Editing a helical minibinder against an Rrf2 family regulator

The target was an Rrf2 family transcriptional regulator from Lactobacillales, or possibly one domain of it. Its site combined two parts of the chain: a stretch of helix and loop near the N terminus, with aromatic and aliphatic side chains set among acidic ones, and a short helical patch near the C terminus.

Target sequence: MRQPAQLSDAIHILIYIAFIENPDELTSDVIAASVNTNPARVRKIMGQLKKAGLLISTRGKSEPKLAKLLNEISILDVYQAVNSTQTLLAIDSDVCAQCIVGESIQEIVEIKFADIQAVAQKRMASITLAEIMDDFIQLSSSRHPNNPELYEHMRG

Starting binder, 93 residues: GREHQKNQFKAGLLEIKTAFSFYLRQVRAGEGDAADNIRKLRSVARAFEEVISSPAFQEAFSDDPDERAKQQAALDEMQRLVAEQERLHRARQ

This is the structural model for those sequences.
């Protein structure tokens, strides 16, 4: 199972929900079709996003909407919602602890990986879903120049 | 499968409905250029029509006449609203 794809799927889900005005038609089946995944996976990710305060829904109805403005949600917020206990780079802790290299090397690697993780998270915090939406609109205008009315309404 | 294909059509049609609702609100609120926004309404309704009239859509929903009727009713309402806004705009000229 690919853990990195869960972040990109979560971003896609949030962008799609932000794109659609009529939340009463936003079923997990429809969202799953946009992401090209199964509805159970969408419900799992949406549950994580709700728990993190990024999505809300109307009681008794499947009507998801964003809990915050797009410029208030960073990639770091989404990353923490769906990968809160995982780092980008894993340490193999099952090594020979009784030899000189195996005893110590993973502690050093872990320190270097922690530094990389911190830099990555700082960069994630600087990228908002509003920037992603803006870049999406810019890309769409180059790909569909004759039908801007289908996406330009999302221009912030 | 067929159910997945149906849901893909529904996801795309929902995007088009959202664009239509946005421009309808703009026209009703008097925001922006009325003639331009009405033109955009018409264009969005035509995009919706092209999807539901396509052979791929008709084939995908051949076993679901209720859904076809629902989408046709949505198109009919879009077309009625466009004509209404066009009449109101002309009357203001």
């Amino acid at each position: 199972m690919r853990q990195p794809a869960q972040l990109s799927d979560a971003i896609h889900i949030l962008i799609y929900i932000a794109f659609i005005e009529n939340p009463d038609e936003l079923t997990s089946d429809v969202i799953a079709a946009s992401v090209n995944t199964n509805p159970a996976r969408v419900r799992k990710i949406m549950g994580q996003l709700k728990k993190a305060g990024l999505l809300i829904s109307t009681r008794g109805k499947s009507e998801p909407k964003l809990a915050k403005l797009l410029n208030e949600i960073s990639i770091l917020d989404v990353y923490q919602a769906v990968n809160s206990t995982q780092t980008l780079l894993a340490i193999d802790s099952d090594v020979c602890a009784q030899c000189i290299v195996g005893e110590s090397i993973q502690e050093i690697v872990e320190i270097k990986f922690a530094d990389i993780q911190a830099v990555a998270q700082k960069r994630m915090a600087s990228i908002t879903l509003a920037e992603i939406m803006d870049d999406f609109i810019q890309l769409s205008s180059s790909r569909h120049p004759n039908n801007p009315e289908l996406y330009e309404h999302m221009r912030g | 499968g067929r159910e997945h294909q149906k849901n893909q059509f529904k996801a795309g049609l929902l995007e088009i409905k959202t664009a239509f609702s946005f421009y309808l609100r703009q026209v009703r609120a008097g925001e922006g250029d009325a003639a331009d926004n009405i033109r955009k309404l018409r264009s969005v309704a035509r995009a919706f029509e092209e999807v539901i009239s396509s052979p791929a859509f008709q084939e995908a929903f051949s076993d679901d006449p209720d859904e076809r009727a629902k989408q046709q009713a949505a198109l009919d309402e879009m077309q009625r609203l466009v004509a209404e806004q066009e009449r109101l705009h002309r009357a203001r000229q």

All structures and outcomes here were computed, so they are a model's predictions about the interface and not measurements. At the start, the binder's first helix ran along target Tyr16, Phe19, Ile20 and Leu26, with binder Lys17 and Arg25 forming salt bridges to target Glu25 and Glu21. The far end of that helix joined the second helix in covering target Glu149, Leu150, Glu152 and His153. A script chose the edits, and each mutant was made from and compared with the best sequence so far, which I call the working design.

The first mutant combined E15D, S21T and S43A, and it scored far below the starting design, with no reliable bound arrangement. Binder Glu15 had lain against target Tyr16, Phe19 and Ile20, and aspartate would offer less carbon to that greasy surface while drawing its charge closer to the backbone. Alanine could not keep the side-chain hydrogen bond expected from binder Ser43 to target Glu149, whereas binder Ser21 had only grazed target Asn22. Either loss was plausible, but the edits could not be separated.

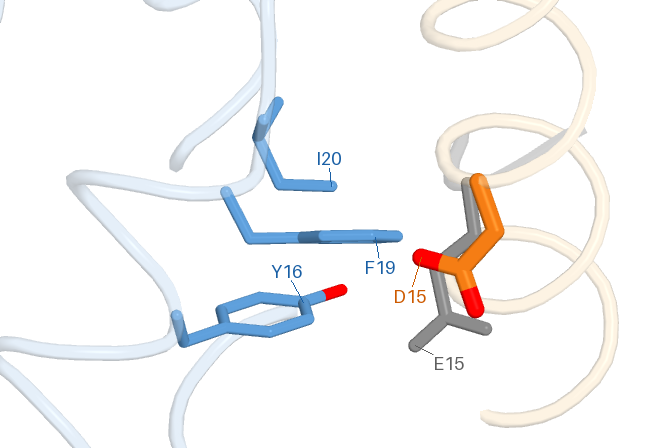
Binder edit E15D near target Tyr16, Phe19 and Ile20, with the old side chain in gray, the new one in orange and target residues in blue. Each close-up shows one of several predicted models, with close polar atoms joined by dashes; the description keeps to bonds found in a majority of the models.

With H4F, T18S and F22H, computed binding went up. Binder His4 had hydrogen bonded to target Asn36, while phenylalanine rested against both Asn36 and Ala33, a reasonable use of a nonpolar ring. Binder Ser18 kept the threonine's contacts with target Ile20 and Glu21 and added a hydrogen bond to the Glu21 backbone. Binder His22 sat against target His153 as the phenylalanine had, and binder Tyr23 gained a hydrogen bond to the backbone of target Glu149. No single edit could take the credit, and all three entered the working design.

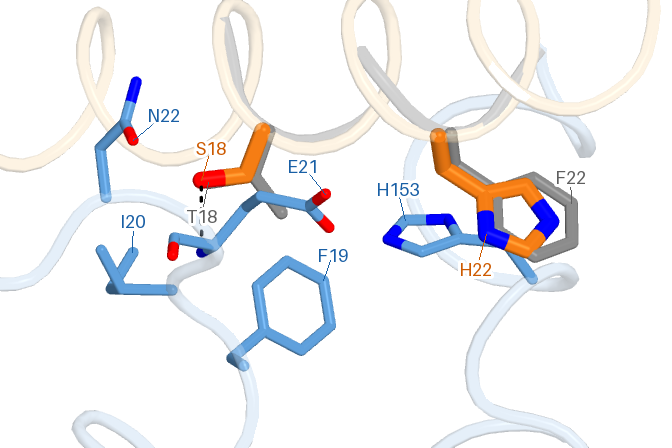
Binder edits T18S and F22H, with target Phe19, Ile20, Glu21, Asn22 and His153.

A47I on its own was computed to be strongly unfavorable. Binder Ala47, on the second helix, had touched target Leu150, and with isoleucine there the model no longer placed the binder convincingly. A larger hydrophobe beside a leucine can look attractive, but the likely reading was that this spot had room for little more than a methyl group.

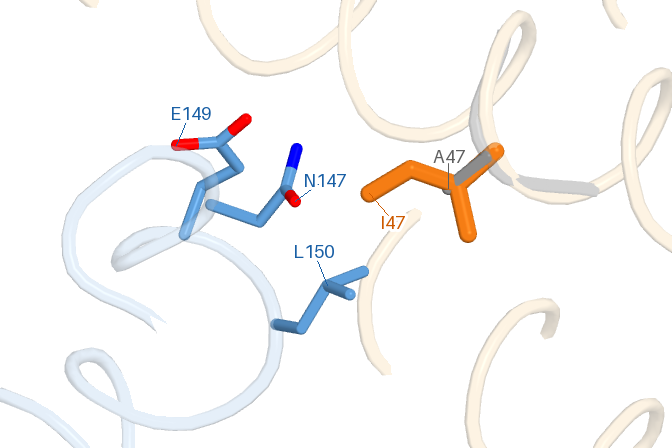
Binder edit A47I, overlaid on the earlier design's pose, near target Asn147, Glu149 and Leu150.

Predicted affinity fell sharply for S18G, H22S and R25H, and the docking became uncertain. Glycine removed the hydroxyl of binder Ser18 beside target Glu21 and tends to loosen a helix. Serine removed the ring that had met target His153, and histidine, shorter than arginine and mostly neutral, was a poor substitute in the salt bridge to target Glu21. The damage may have been shared among them.

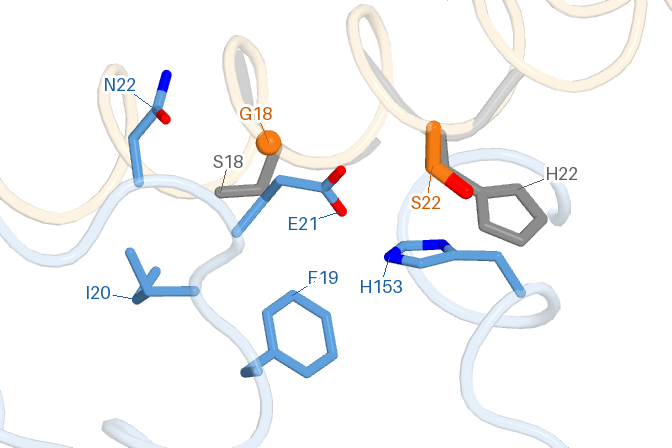
Binder edits S18G and H22S, superposed on the earlier design's pose, with target Phe19, Ile20, Glu21, Asn22 and His153.

The H89Y mutant scored about level with the working design. This position lay on the binder's fourth helix, and neither histidine nor tyrosine made a lasting contact with the target, which fitted the lack of effect. The edit was not kept.

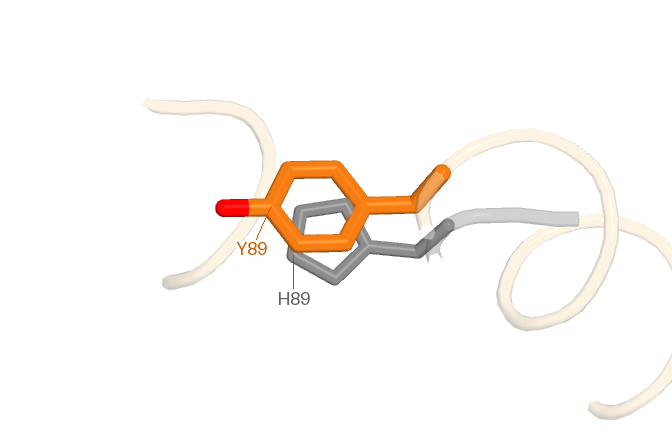
Binder edit H89Y, with no target residue near enough to be drawn.

Computed binding was essentially unchanged by E3R. Neither the old glutamate nor the new arginine, near the beginning of the first helix, held on to the target, although binder Gln8 lost its contact with target Ala33. Reversing a charge near an acidic site apparently achieved little without a partner to pair with, and Glu3 stayed.

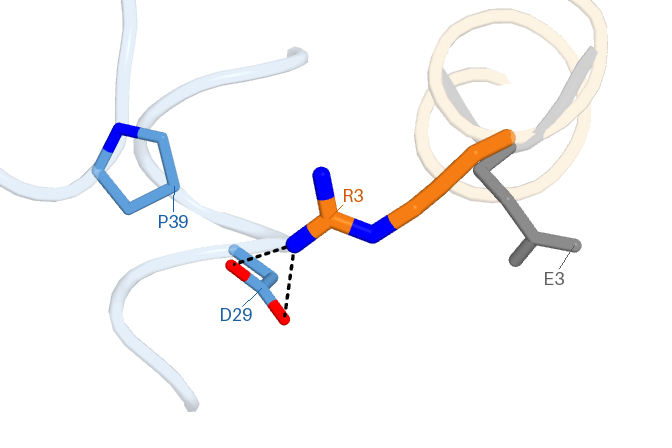
Binder edit E3R, with target Asp29 and Pro39.

The I16V mutant scored far below the working design. Binder Ile16 had leaned on target Leu150, and valine, just one carbon smaller, left the model without a trustworthy complex. That carbon may have been needed to reach the leucine or to support the binder's own helix packing.

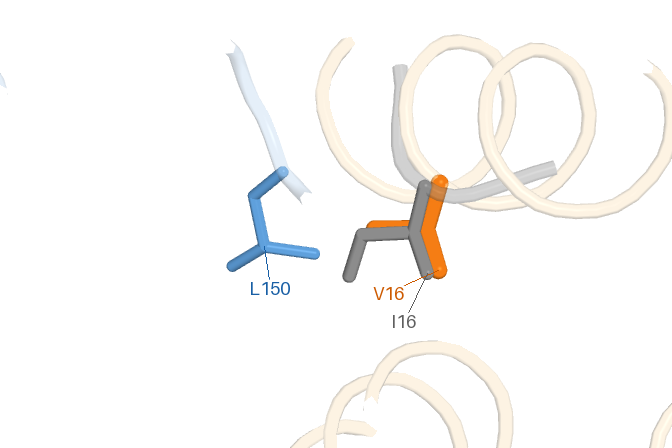
Binder edit I16V, placed on the earlier design's pose, beside target Leu150.

Together, F4H, L14A and S21R were computed to be very unfavorable, and no dependable binding mode emerged. Histidine gave up the phenyl ring against target Ala33 and Asn36, though the starting design had docked with His4. Alanine cut away most of binder Leu14, which had covered target Ile20, Glu25 and Leu26, and arginine added bulk where binder Ser21 had only brushed target Glu21 and Asn22. The leucine was a natural suspect, but it was not tested alone.

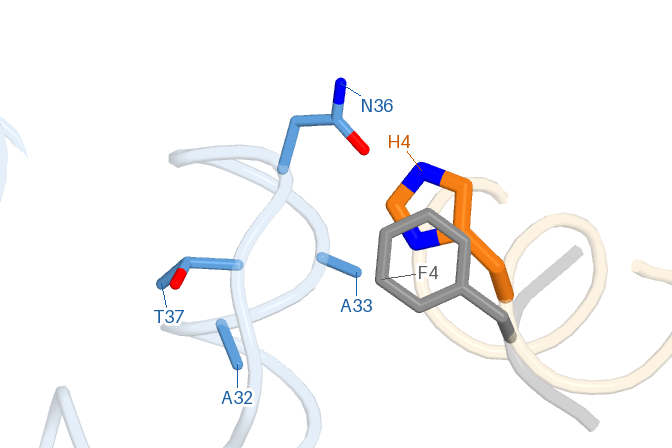
Binder edit F4H, overlaid on the earlier design's pose, near target Ala32, Ala33, Asn36 and Thr37.

For A11Q, A19Y and A47V, computed binding went down steeply, leaving the binder's position unresolved. Binder Ala11 had been close enough to target Tyr16 for a backbone hydrogen bond, Ala19 had skimmed target Glu149, Leu150 and His153, and Ala47 had met Leu150. Each edit enlarged an alanine facing the target, so crowding was a reasonable inference, in line with A47I.

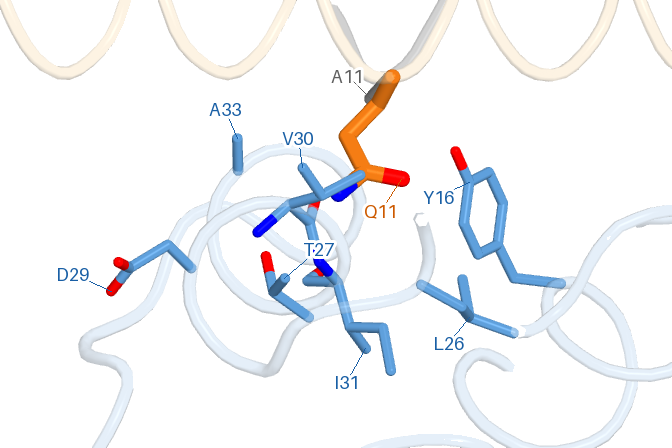
Binder edit A11Q, set on the earlier design's pose, with target Tyr16, Leu26, Thr27, Asp29, Val30, Ile31 and Ala33.

Predicted affinity rose with the single edit E15I. Isoleucine lay against target Tyr16 and Phe19 just as the glutamate had, but presumably suited those rings better because it placed no charge against them. Its neighbors also settled in: binder Ala11 now packed against target Tyr16, Ser18 added a hydrogen bond to the backbone of target Phe19, and Ala19 made firmer contact with target Leu150. This mutant became the working design.

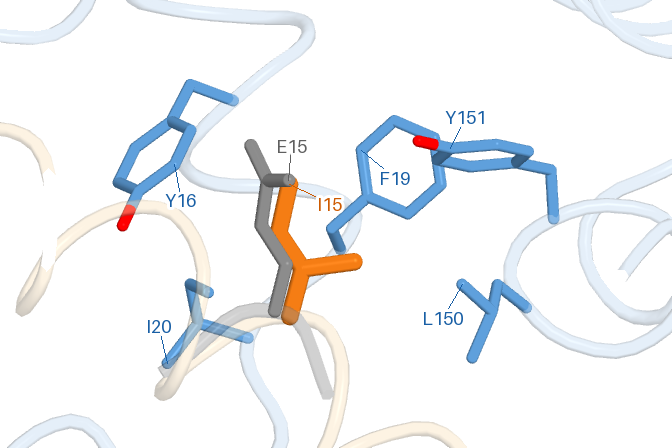
Binder edit E15I, with target Tyr16, Phe19, Ile20, Leu150 and Tyr151.

The combination of S18T, H22F and E31R scored far lower and could not be docked with any certainty. Binder Ser18 had been hydrogen bonding to the backbone of target Phe19 and Glu21, His22 had touched target His153, and Glu31 lay in a loop with no stable target contact. Threonine's extra methyl might have disturbed the serine's close fit. However, Thr18 and Phe22 had both been present in the starting design, so the contacts did not explain a drop this large.

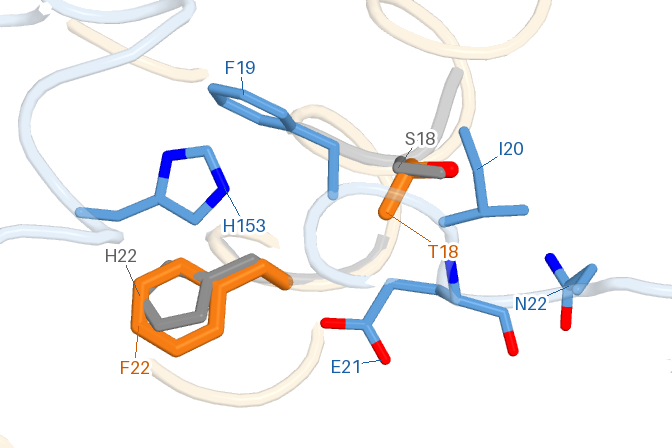
Binder edits S18T and H22F, superposed on the earlier design's pose, near target Phe19, Ile20, Glu21, Asn22 and His153.

K10L, A11E and Y23H sent predicted affinity far down, with no credible complex to inspect. Binder Lys10 had rested on target Val30, a contact leucine might have been expected to keep. Glutamate put bulk and charge where binder Ala11 had fitted closely against target Tyr16. Histidine lacked the reach of binder Tyr23, which had spanned target Glu149 and His153 and hydrogen bonded to the Glu149 backbone. Which mattered most remained open.

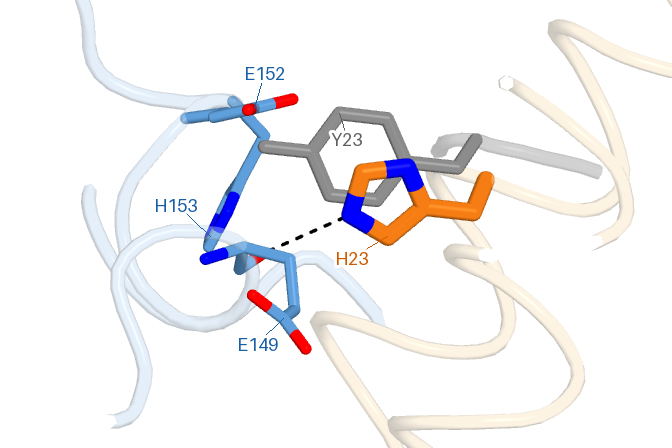
Binder edit Y23H, with target Glu149, Glu152 and His153.

Computed binding also went down heavily for K10N, K40Q and A47S, and the model found no convincing placement. Asparagine shortened the side chain that had reached target Val30. Glutamine removed the charge of binder Lys40, which had lain along target Glu149 and paired with Glu152. Serine added a polar group where binder Ala47 had lightly touched target Asn147 and Leu150. Losing the salt bridge could have contributed, though no edit was isolated.

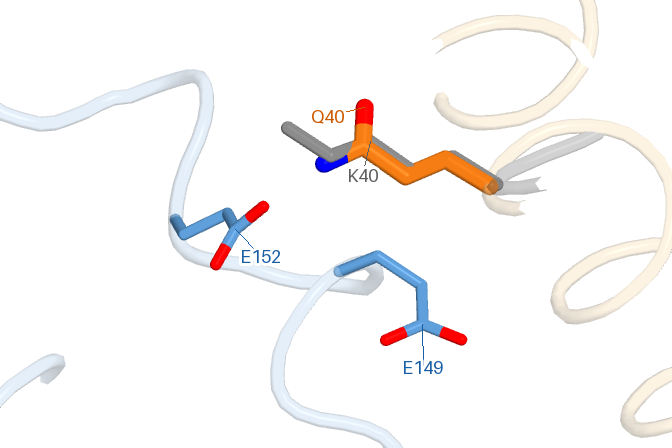
Binder edit K40Q, overlaid on the earlier design's pose, beside target Glu149 and Glu152.

A mutant carrying S18L, S21N and K40R scored well below the working design and likewise lacked a settled pose. Leucine was bulky and could not replace the hydroxyl of binder Ser18 against the backbone of target Phe19 and Glu21. Asparagine enlarged binder Ser21, which by then rested on target Glu21, while arginine preserved the positive charge facing target Glu152 in a different shape. I suspected position 18, without being able to exclude the others.

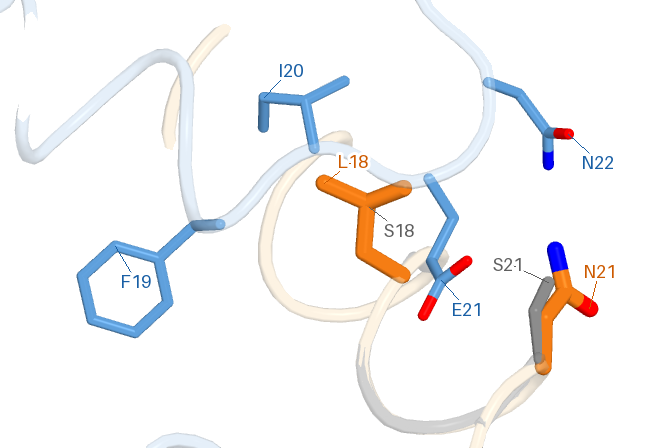
Binder edits S18L and S21N, placed on the earlier design's pose, with target Phe19, Ile20, Glu21 and Asn22.

The set G12Q, H22F and H89Y was computed to be favorable and was carried into the working design. Binder Phe22 met target His153 as the histidine had, positions 12 and 89 had no persistent target contact before or after, and binder Tyr23 lost its hydrogen bond to the Glu149 backbone. The contacts therefore did not account for the gain. Glutamine may have steadied the first helix relative to glycine, or phenylalanine may have packed better; H89Y alone had earlier made no difference. The result also showed that H22F was tolerable, shifting suspicion for its earlier drop toward S18T, E31R or the combination.

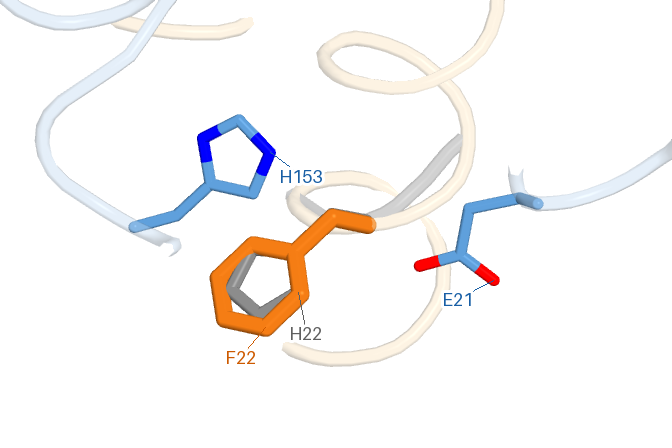
Binder edit H22F, with target Glu21 and His153.

With F4L, F22L and R25T, predicted affinity fell a long way, although the binder still docked. Binder Leu4 kept target Ala33 but lost Asn36, Leu22 touched target Glu21 as well as His153, and Thr25 gave up the salt bridge to Glu21. Binder Ser43 and Val44 stopped packing against target Glu149. A new salt bridge from binder Arg39 to Glu149 and the return of the Tyr23 hydrogen bond to its backbone did not compensate. The lost rings and the lost arginine were all plausible causes.

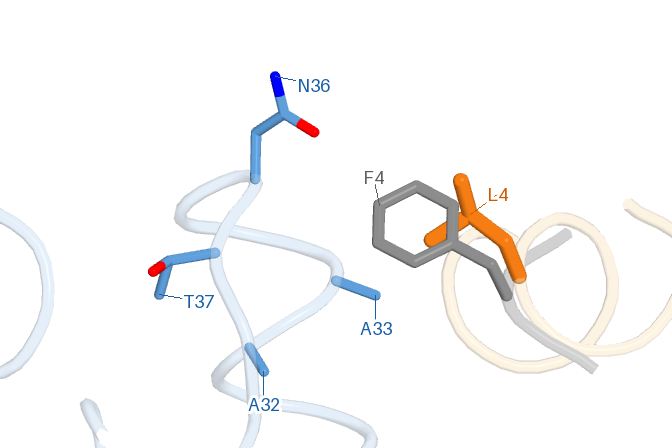
Binder edit F4L, with target Ala32, Ala33, Asn36 and Thr37.

The best design overall was therefore the one made by G12Q, H22F and H89Y. It scored far above the start, with a confidently predicted interface, and differed from it by H4F, G12Q, E15I, T18S and H89Y, position 22 having returned to phenylalanine.

Final binder sequence: GREFQKNQFKAQLLIIKSAFSFYLRQVRAGEGDAADNIRKLRSVARAFEEVISSPAFQEAFSDDPDERAKQQAALDEMQRLVAEQERLYRARQ

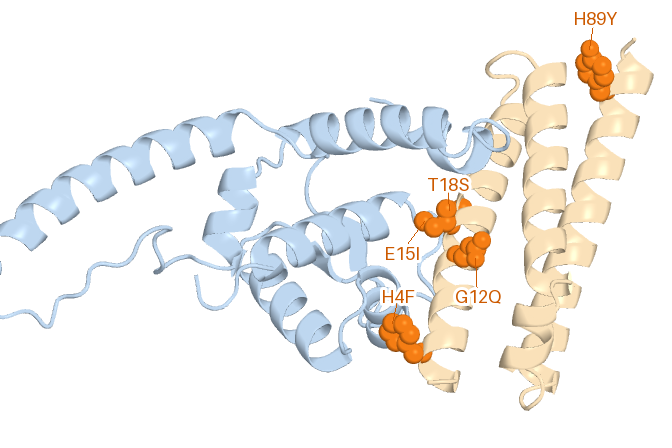
The whole final complex, with the target in pale blue, the binder in pale orange and side chains that differ from the start as orange spheres.

For this target, the predictions favored a closely fitted first helix with a hydrophobic middle. The clearest evidence came from single edits: isoleucine at binder position 15 against target Tyr16 and Phe19, and isoleucine at 16 and alanine at 47 against target Leu150. Grouped edits and contacts gave weaker support for binder Leu14 over target Leu26, aromatic rings at 4, 22 and 23, small residues at 11, 19 and 21, and serine at 18 beside the target backbone. Around these, binder Lys17 and Lys70 paired with target Glu25, Arg25 with Glu21 and Lys40 with Glu152, while Ser43 hydrogen bonded to Glu149. The predictions argued against enlarging the small residues at the interface, trimming its hydrophobic side chains, removing those positive charges, or leaving an acid against target Tyr16 and Phe19.